# Mutational steps in a minibinder designed against a RadC family protein

The target was a RadC family protein from Bacillota, possibly a single domain of it.

Target sequence: MAKRISIYQVKLEKVKSFHYGYDEKQIKMPRDVADIFRHYFETFCSTDRENFIVMFLNTKNRIVGVSTVHVGSLDSSIVHPREVYTEALLHKAASIIVCHNHPSGDVSPSREDVAVTRNLQQAGELLGISVLDHIILGENTYYSLKERGDM

Starting binder, 67 residues: DRDVRALFARVLLGGIDLDDERNLRAFAERASQFPGDTERIDQLADIFFSPETVRRFRRARRAIESQ

Here is the predicted structure of the unmutated complex.
């Protein structure tokens, strides 16, 4: 009896879009990146949970996509490089910026936040896709791991 | 680099099932074309593939390199 052989393809599906005025130069400034992430977070995310968000950029620092990769506590075993970089490859991203929120409002990075960042950096270096920053969102403030020397 | 990125993108995005021995062999043949990147490719394989797939990949690549 013949057996079923299934053929699959992986594609991006655009869920929603939003308009946001930004200059590609602003992507180099942590405050401006944090403002974009906050707009996304407040508009599309569950604000009472931790959300891990990835912004995908091309070689000209244009944002080609933003995705919520994980909802819940961060852990390097949960936020795995494979899921992040599979989507980055689909976007043909040259670089990424990652973000998560602390529902407590305290933006101090945990040990797990730093570990996740390091794991993503290692995979990114091997793939040639740079991790430019990790932004932590609090109530009305942010913490940039890059700016503070934690990455 | 771009060539190593394309190697993994083809598998990850193209729906290529590495449990299929023909697909695994083709991937290993393509990987052998980047001899200066062997360590980088091994590290990426450890990140993206199961331990069994990694073992099969490394065996296939060594067989190809011994030809």
């Amino acid at each position: 009896m013949a057996k079923r052989i299934s053929i699959y393809q992986v594609k991006l599906e655009k869920v929603k879009s939003f308009h946001y005025g930004y200059d590609e130069k602003q992507i180099k400034m942590p405050r401006d990146v944090a403002d974009i992430f906050r707009h996304y977070f407040e508009t599309f995310c569950s604000t009472d949970r931790e959300n891990f968000i990835v912004m995908f950029l091309n070689t000209k620092n244009r944002i080609v996509g933003v995705s919520t990769v994980h909802v819940g506590s961060l852990d390097s075993s949960i936020v795995h490089p494979r899921e992040v970089y599979t989507e980055a490859l689909l976007h043909k991203a040259a670089s990424i910026i990652v973000c998560h929120n602390h529902p407590s409002g305290d933006v101090s990075p945990s040990r797990e936040d730093v570990a996740v960042t390091r794991n993503l950096q290692q995979a990114g270096e091997l793939l040639g896709i740079s991790v430019l920053d990790h932004i932590i969102l609090g109530e009305n403030t942010y913490y940039s791991l890059k700016e503070r020397g934690d990455m | 680099d771009r060539d190593v990125r394309a190697l993994f993108a083809r598998v990850l995005l193209g729906g290529i099932d590495l449990d299929d021995e023909r697909n695994l062999r083709a991937f290993a043949e393509r990987a052998s074309q980047f001899p200066g990147d062997t360590e980088r490719i091994d590290q990426l394989a450890d990140i993206f593939f199961s331990p069994e797939t990694v073992r099969r990949f490394r065996r296939a690549r060594r067989a190809i390199e011994s030809q």

The target site comprised the helical residues Pro81, Arg82, Thr86, Leu89, Leu90, Asn119, Gln122, Ala123, Glu125, Leu126 and Leu127, and the loop residues Val10, Gly128 and Ile129. All structures and outcomes below are model predictions, untested by experiment. Each step mutated the working design, the best binder up to that point, and was compared with it.

## Asp1Ser and Leu13Thr

For predicted binding to the target, Asp1Ser with Leu13Thr was beneficial. The starting binder had no reliable placement, whereas this variant docked. Its N-terminal Ser1 grazed target Leu127, and Thr13, in helix 1, rested against target Leu90. Threonine is smaller and more polar than leucine but still offers a methyl group for packing. The two contributions could not be separated, and both mutations were carried forward.

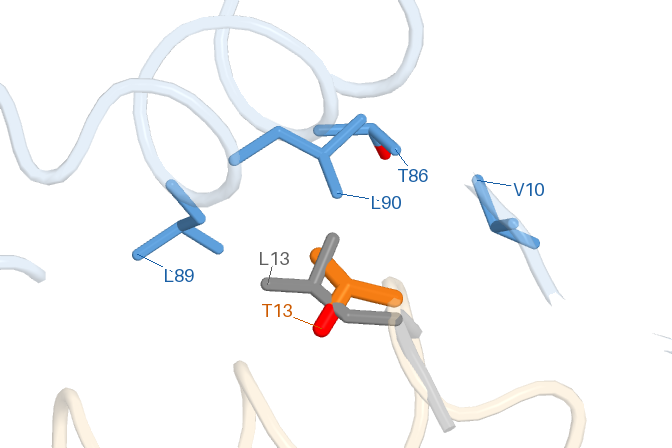
Leu13Thr beside target Val10, Thr86, Leu89 and Leu90, with the old side chain gray, the new one orange and target residues blue. These views use one predicted model apiece and draw its polar contacts as dashes; some don't hold up in repeat predictions, and the text doesn't count them.

## Leu44Lys and Phe49Leu

With Leu44Lys and Phe49Leu, modelled binding went down sharply. Leu44, in helix 3, had packed against target Leu126 and Leu127, while the loop residue Phe49 had only brushed target Arg82. The variant could not be placed reliably and was discarded. A charge facing two leucines was a plausible cause, although neither mutation was tried alone.

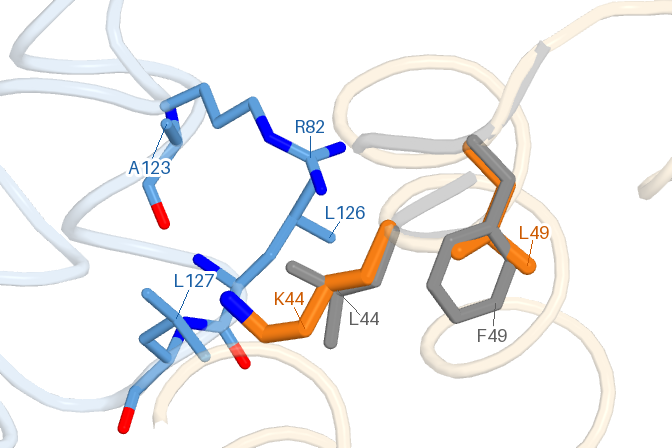
Leu44Lys and Phe49Leu, overlaid on the earlier pose, with target Arg82, Ala123, Leu126 and Leu127.

## Ala9Ile

Predicted binding deteriorated with Ala9Ile. Ala9, in helix 1, had lain against target Leu89, and with isoleucine there the docking became uncertain. Both side chains are nonpolar, so the likelier problem was too little room for a branched group. Ala9 was retained.

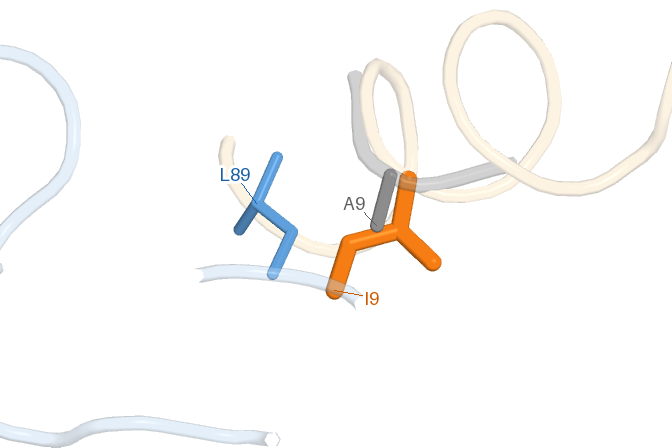
Ala9Ile next to target Leu89.

## Gln43Glu and Ile47Asp

Following Gln43Glu and Ile47Asp, the modelled complex was much less stable. In helix 3, Gln43 had contacted target Leu126, and Ile47 had contacted target Pro81 and Ala123. No dependable pose remained. Carboxylates are costly to withdraw from water, and these nonpolar partners probably offered no compensation. Neither mutation was kept.

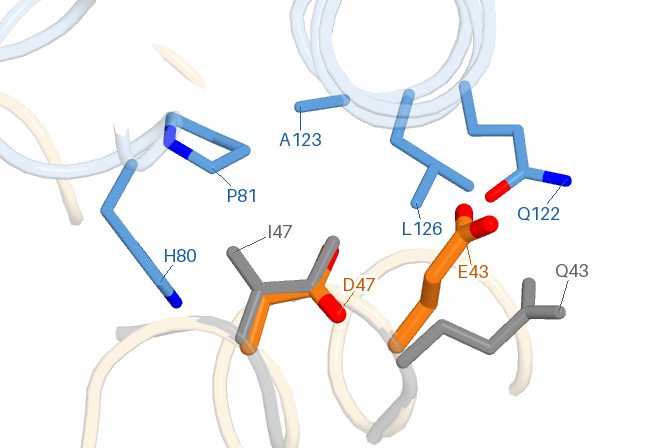
Gln43Glu and Ile47Asp, overlaid on the earlier pose, with target Pro81, Gln122, Ala123 and Leu126.

## Leu12Gly

The Leu12Gly variant lost predicted affinity. Leu12, in helix 1, had packed against target Arg82, and without it the binder had no well-defined position. Glycine removes the side chain and tends to loosen helices, either of which could explain the loss. Leu12 stayed.

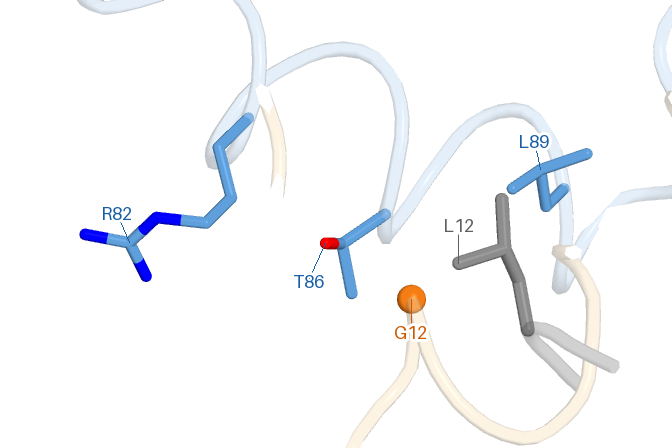
Leu12Gly with target Arg82, Thr86 and Leu89.

## Gln43Val

Gln43Val was expected to leave the binder holding the target less tightly. Gln43 had reached target Leu126, but the valine variant lacked a trustworthy pose and was dropped. A leucine neighbour did not guarantee a gain from hydrophobicity: valine may have been too short, and its branching near the backbone suits helices poorly.

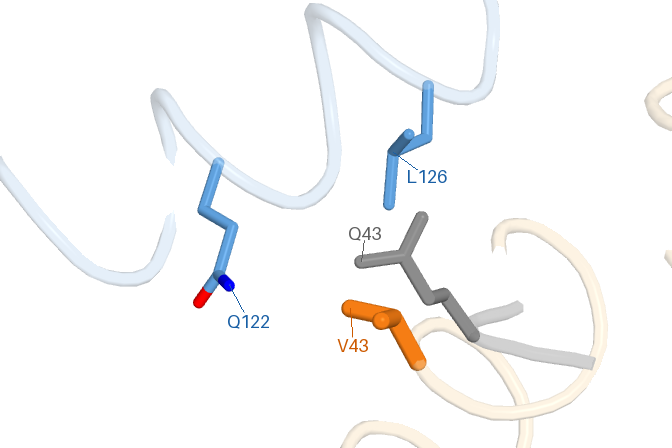
Gln43Val near target Gln122 and Leu126.

## Phe48Val and Phe49His

For computed binding, Phe48Val with Phe49His was strongly detrimental. Phe48, at the end of helix 3, had packed against target Pro81, Arg82, Tyr85 and Leu127, and its backbone had hydrogen-bonded to Arg82. Phe49 had lightly touched the same arginine. The variant had no clear docking position and was rejected. Valine may have filled too little space, but histidine could also have contributed.

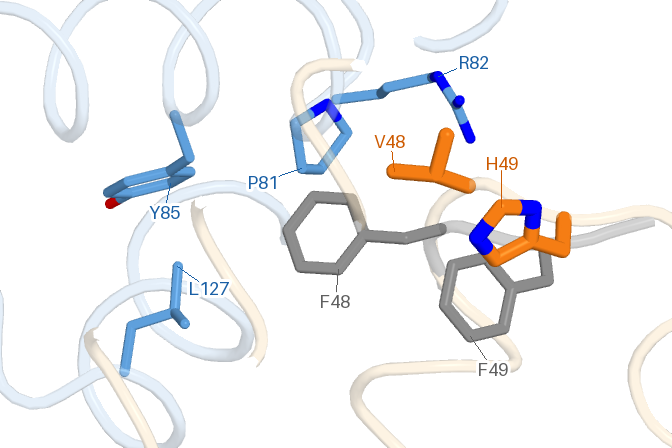
Phe48Val and Phe49His, overlaid on the earlier pose, with target Pro81, Arg82, Tyr85 and Leu127.

## Gln43Arg and Phe48Leu

With Gln43Arg and Phe48Leu, predicted binding went up substantially. Arg43 kept the contact with target Leu126, which its long aliphatic stem could supply while leaving the charged tip exposed. Leu48 still packed against target Pro81 and Arg82, but gave up Tyr85, Leu127 and the backbone hydrogen bond.

Elsewhere, binder Leu12 gained target Thr86, Leu44 gained target Ala123, and Ile47 gained target Gln122. This suggested that the helices had seated more closely, though the step did not reveal which mutation was responsible. Both entered the working design.

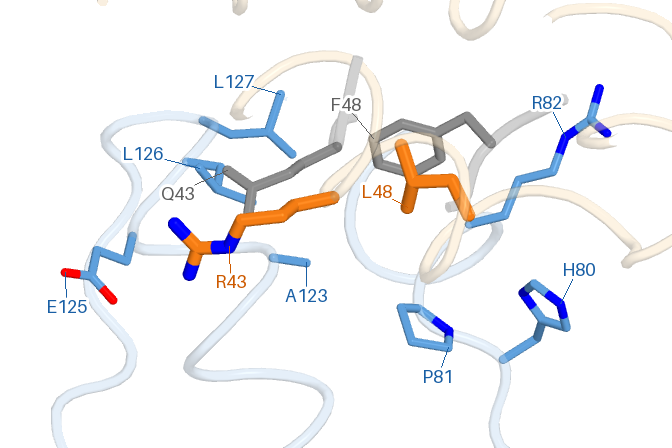
Gln43Arg and Phe48Leu with target Pro81, Arg82, Ala123, Glu125, Leu126 and Leu127.

## Phe49Tyr

Modelled binding improved with Phe49Tyr. Where phenylalanine had skimmed target Arg82, tyrosine packed against it. The backbone of binder Leu48 regained its hydrogen bond to Arg82, and binder Thr13 formed a backbone-to-backbone hydrogen bond with target Val10. Tyrosine's electron-rich, partly polar ring is a common partner for arginine and may have steadied this loop. Tyr49 was adopted.

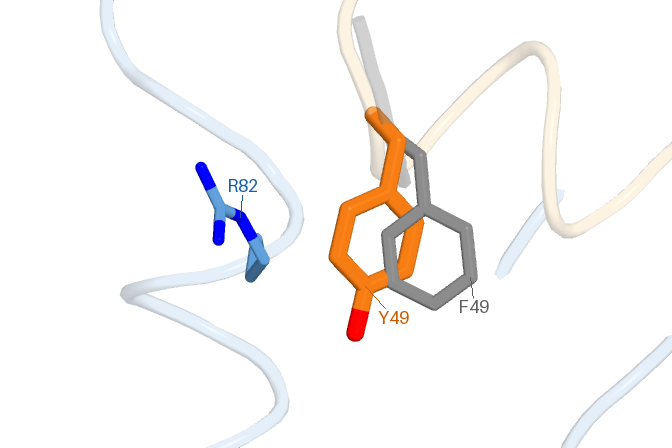
Phe49Tyr beside target Arg82.

## Tyr49Trp

Following Tyr49Trp, the complex was predicted to be less stable. Tryptophan packed against target Arg82 as tyrosine had, so the contacts did not explain the decline. The larger ring may have fitted less well, and Tyr49 was kept.

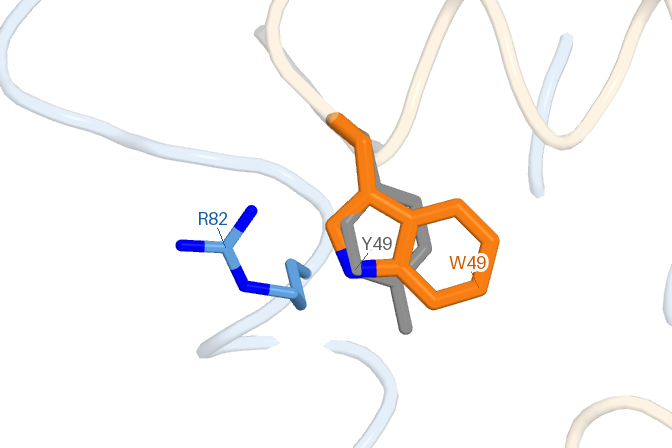
Tyr49Trp beside target Arg82.

## Thr13Val and Gly15Met

The variant carrying Thr13Val and Gly15Met lost much of its computed affinity. Thr13 had packed against target Leu89 and Leu90 and shared a backbone hydrogen bond with target Val10, which the binder's loop residue Gly15 just reached. No reliable pose survived. Valine removed a hydroxyl and methionine added bulk, and either could have disturbed this edge of the interface. Both were discarded.

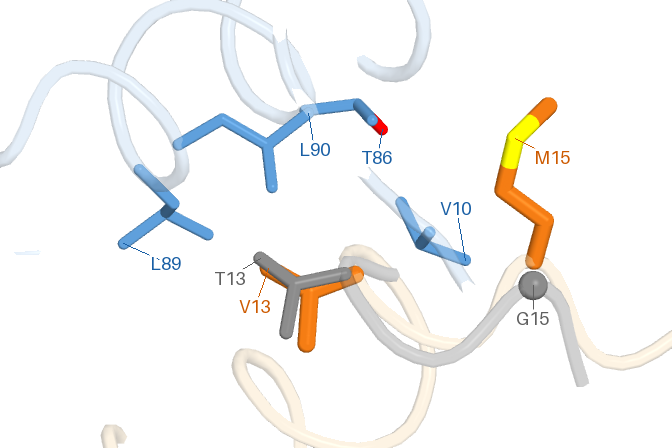
Thr13Val and Gly15Met with target Val10, Thr86, Leu89 and Leu90.

## Gly15Leu

Gly15Leu was predicted to leave the binder attached far less tightly. The glancing contact of Gly15 with target Val10 gave way to an unresolved pose. The loop may have needed a backbone conformation that glycine adopts easily, or lacked room for a large side chain. Either would also fit the methionine result. Gly15 was retained.

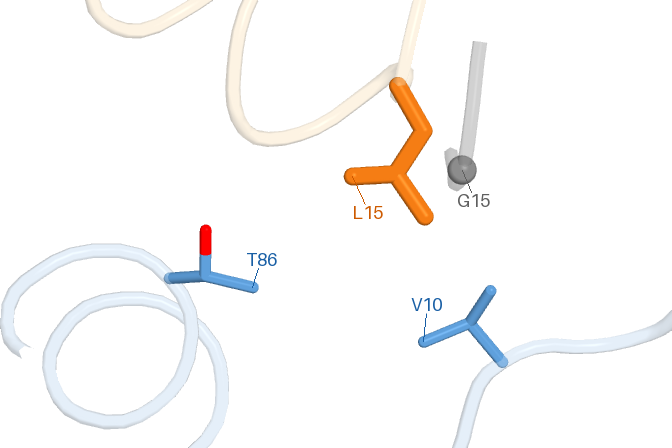
Gly15Leu near target Val10 and Thr86.

## Arg10Pro

For modelled binding, Arg10Pro in the binder was beneficial. Neither residue at this helix 1 position touched the target consistently. Binder Ser1 gained a backbone-to-backbone hydrogen bond with target Leu126, while binder Arg5 lost its packing on target Leu89 and Thr13 lost its bond to target Val10. Proline usually disrupts helices and may have repositioned this one, but the contacts did not clearly account for the gain. Pro10 was carried forward.

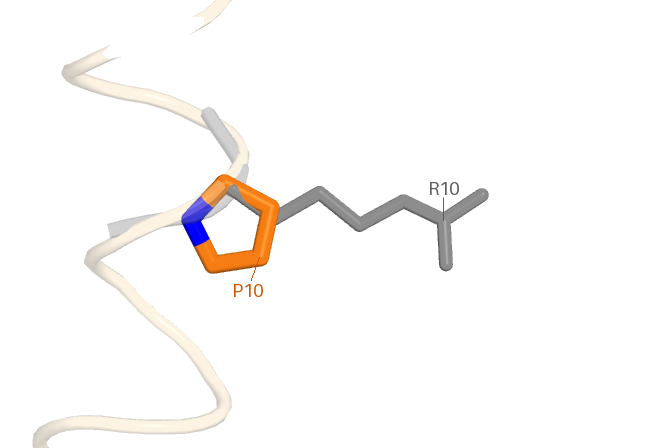
Arg10Pro in the binder, with no target residue close enough to be drawn.

## Leu12Phe and Ile47Ala

With Leu12Phe and Ile47Ala, predicted binding fell steeply. Leu12 had contacted target Arg82, Thr86 and Leu89, and Ile47 had spanned target Pro81, Asn119, Gln122 and Ala123. The variant could not be docked with confidence and was set aside. Crowding by phenylalanine, a cavity left by alanine, or both could have been the cause.

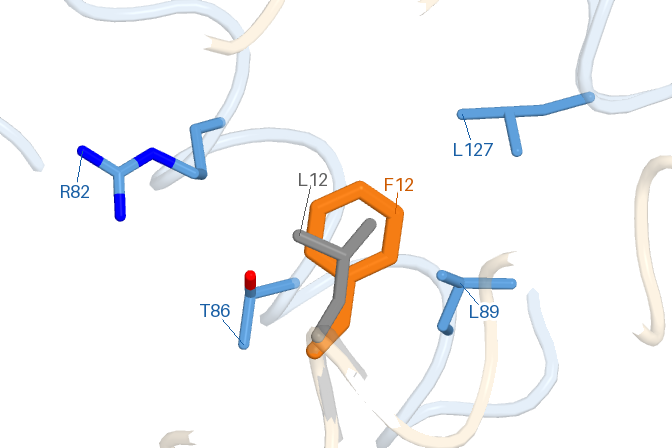
Leu12Phe, overlaid on the earlier pose, with target Arg82, Thr86, Leu89 and Leu127.

## Tyr49Glu

Computed binding deteriorated markedly with Tyr49Glu. Glutamate replaced the ring's packing on target Arg82 with a salt bridge. The backbones of binder Leu12 and Ile16 gained hydrogen bonds to target Thr86 and Arg82, respectively, while Leu48 lost its bond to Arg82. The new polar contacts, which must compete with water, apparently did not make up for the tyrosine ring. Tyr49 remained.

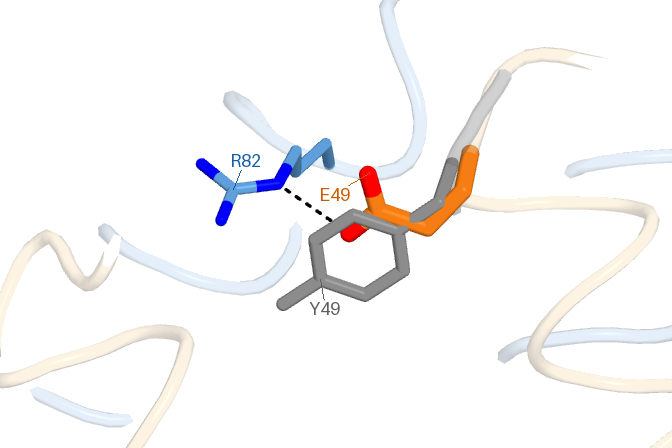
Tyr49Glu beside target Arg82.

## Thr13Leu and Tyr49Phe

Following Thr13Leu and Tyr49Phe, both reversions to starting residues, the modelled complex was far less stable. Leu13 contacted target Leu89 and Leu90 as threonine had, but Phe49 again only brushed target Arg82. Binder Ala9 lost target Leu89, Leu12 lost target Thr86, and Leu48 lost its hydrogen bond to Arg82. The weakening around Arg82 mirrored the earlier Phe49Tyr step, and the larger Leu13 may also have nudged helix 1 outward. Neither reversion was kept.

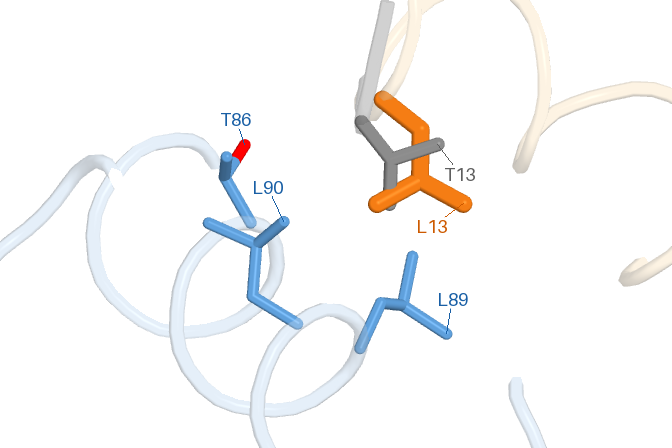
Thr13Leu with target Thr86, Leu89 and Leu90.

## Arg43Phe and Tyr49Trp

The variant with Arg43Phe and Tyr49Trp suffered a large loss of predicted affinity. Phe43 kept target Leu126 and reached target Gln122, which binder Ile47 no longer touched. Trp49 still packed against target Arg82. Tryptophan alone had caused a milder decline in an earlier background, so phenylalanine probably added to the loss, perhaps by displacing Ile47. The pair was rejected.

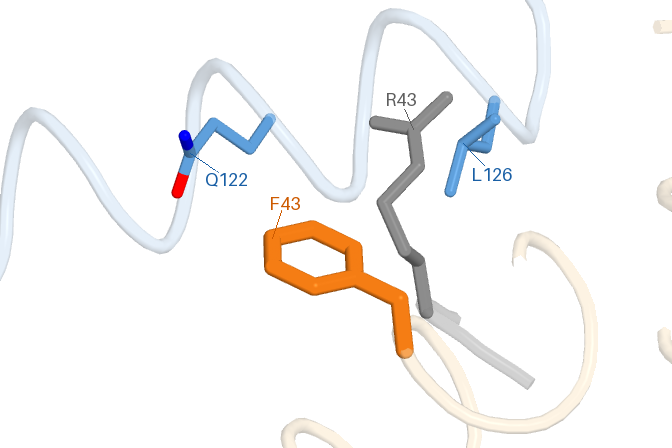
Arg43Phe near target Gln122 and Leu126.

## Leu48Phe

Leu48Phe was expected to leave the binder holding the target less tightly. Phenylalanine preserved the packing on target Pro81 and Arg82 and the backbone hydrogen bond, and it added target Tyr85, Ala123 and Leu127. Broader contact therefore did not mean a better fit, for reasons the contacts left unclear. Leu48 was kept, and the result suggested that it had contributed to the earlier gain alongside Arg43.

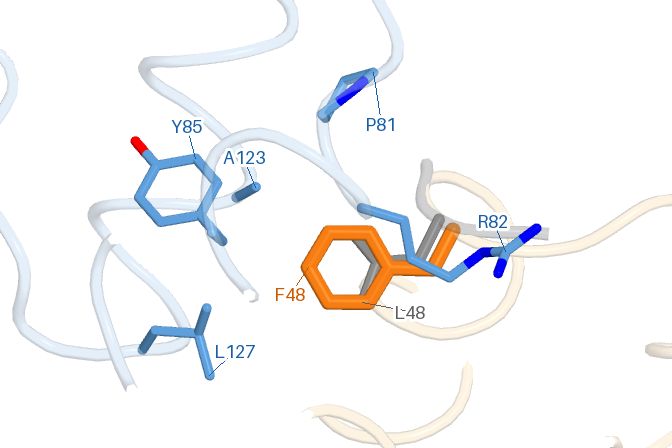
Leu48Phe with target Pro81, Arg82, Tyr85, Ala123 and Leu127.

## The final design

The best design overall carried Asp1Ser, Arg10Pro, Leu13Thr, Gln43Arg, Phe48Leu and Phe49Tyr. It had a confidently modelled interface and was predicted to bind far better than the starting binder.

Final sequence: SRDVRALFAPVLTGGIDLDDERNLRAFAERASQFPGDTERIDRLADILYSPETVRRFRRARRAIESQ

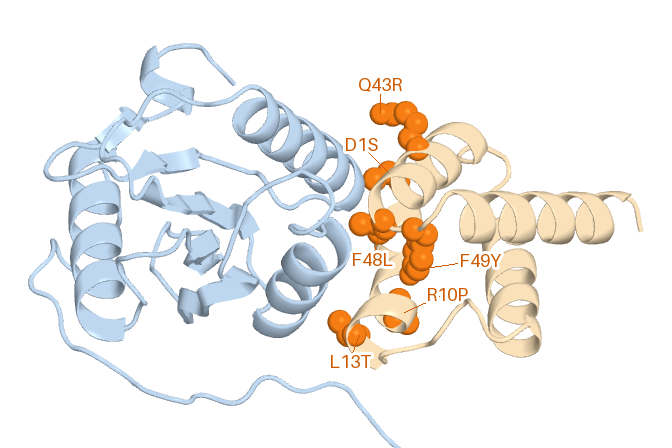
The final complex, with the target pale blue, the binder pale orange and side chains that differ from the start as orange spheres.

## What the target wants from a binder

The predictions favored closely fitted, mainly nonpolar packing from two binder helices. In helix 3, Leu44 covered target Ala123, Leu126 and Leu127, Ile47 lay between target Pro81 and the Asn119–Ala123 stretch, and Leu48 met target Pro81 and Arg82. The long side chains of Arg40 and Arg43 flanked target Leu126. In the following loop, tyrosine was the preferred residue at position 49, against target Arg82.

In helix 1, the models favored a small Ala9 against target Leu89, Leu12 across target Arg82, Thr86 and Leu89, and a compact Thr13 against target Leu89 and Leu90. Binder Ser1 and Arg5 hydrogen-bonded to the backbones of target Leu126 and Leu127, respectively. Pro10 and Gly15 were also favored, probably for their effects on the binder's shape.

Single mutations argued against bulk at binder positions 9 and 15, glycine at 12, valine at 43, phenylalanine at 48, and tryptophan or glutamate at 49. Paired mutations argued, less directly, against charges at 44 and 47. At this site, an extra contact or a salt bridge was no assurance of stronger predicted binding.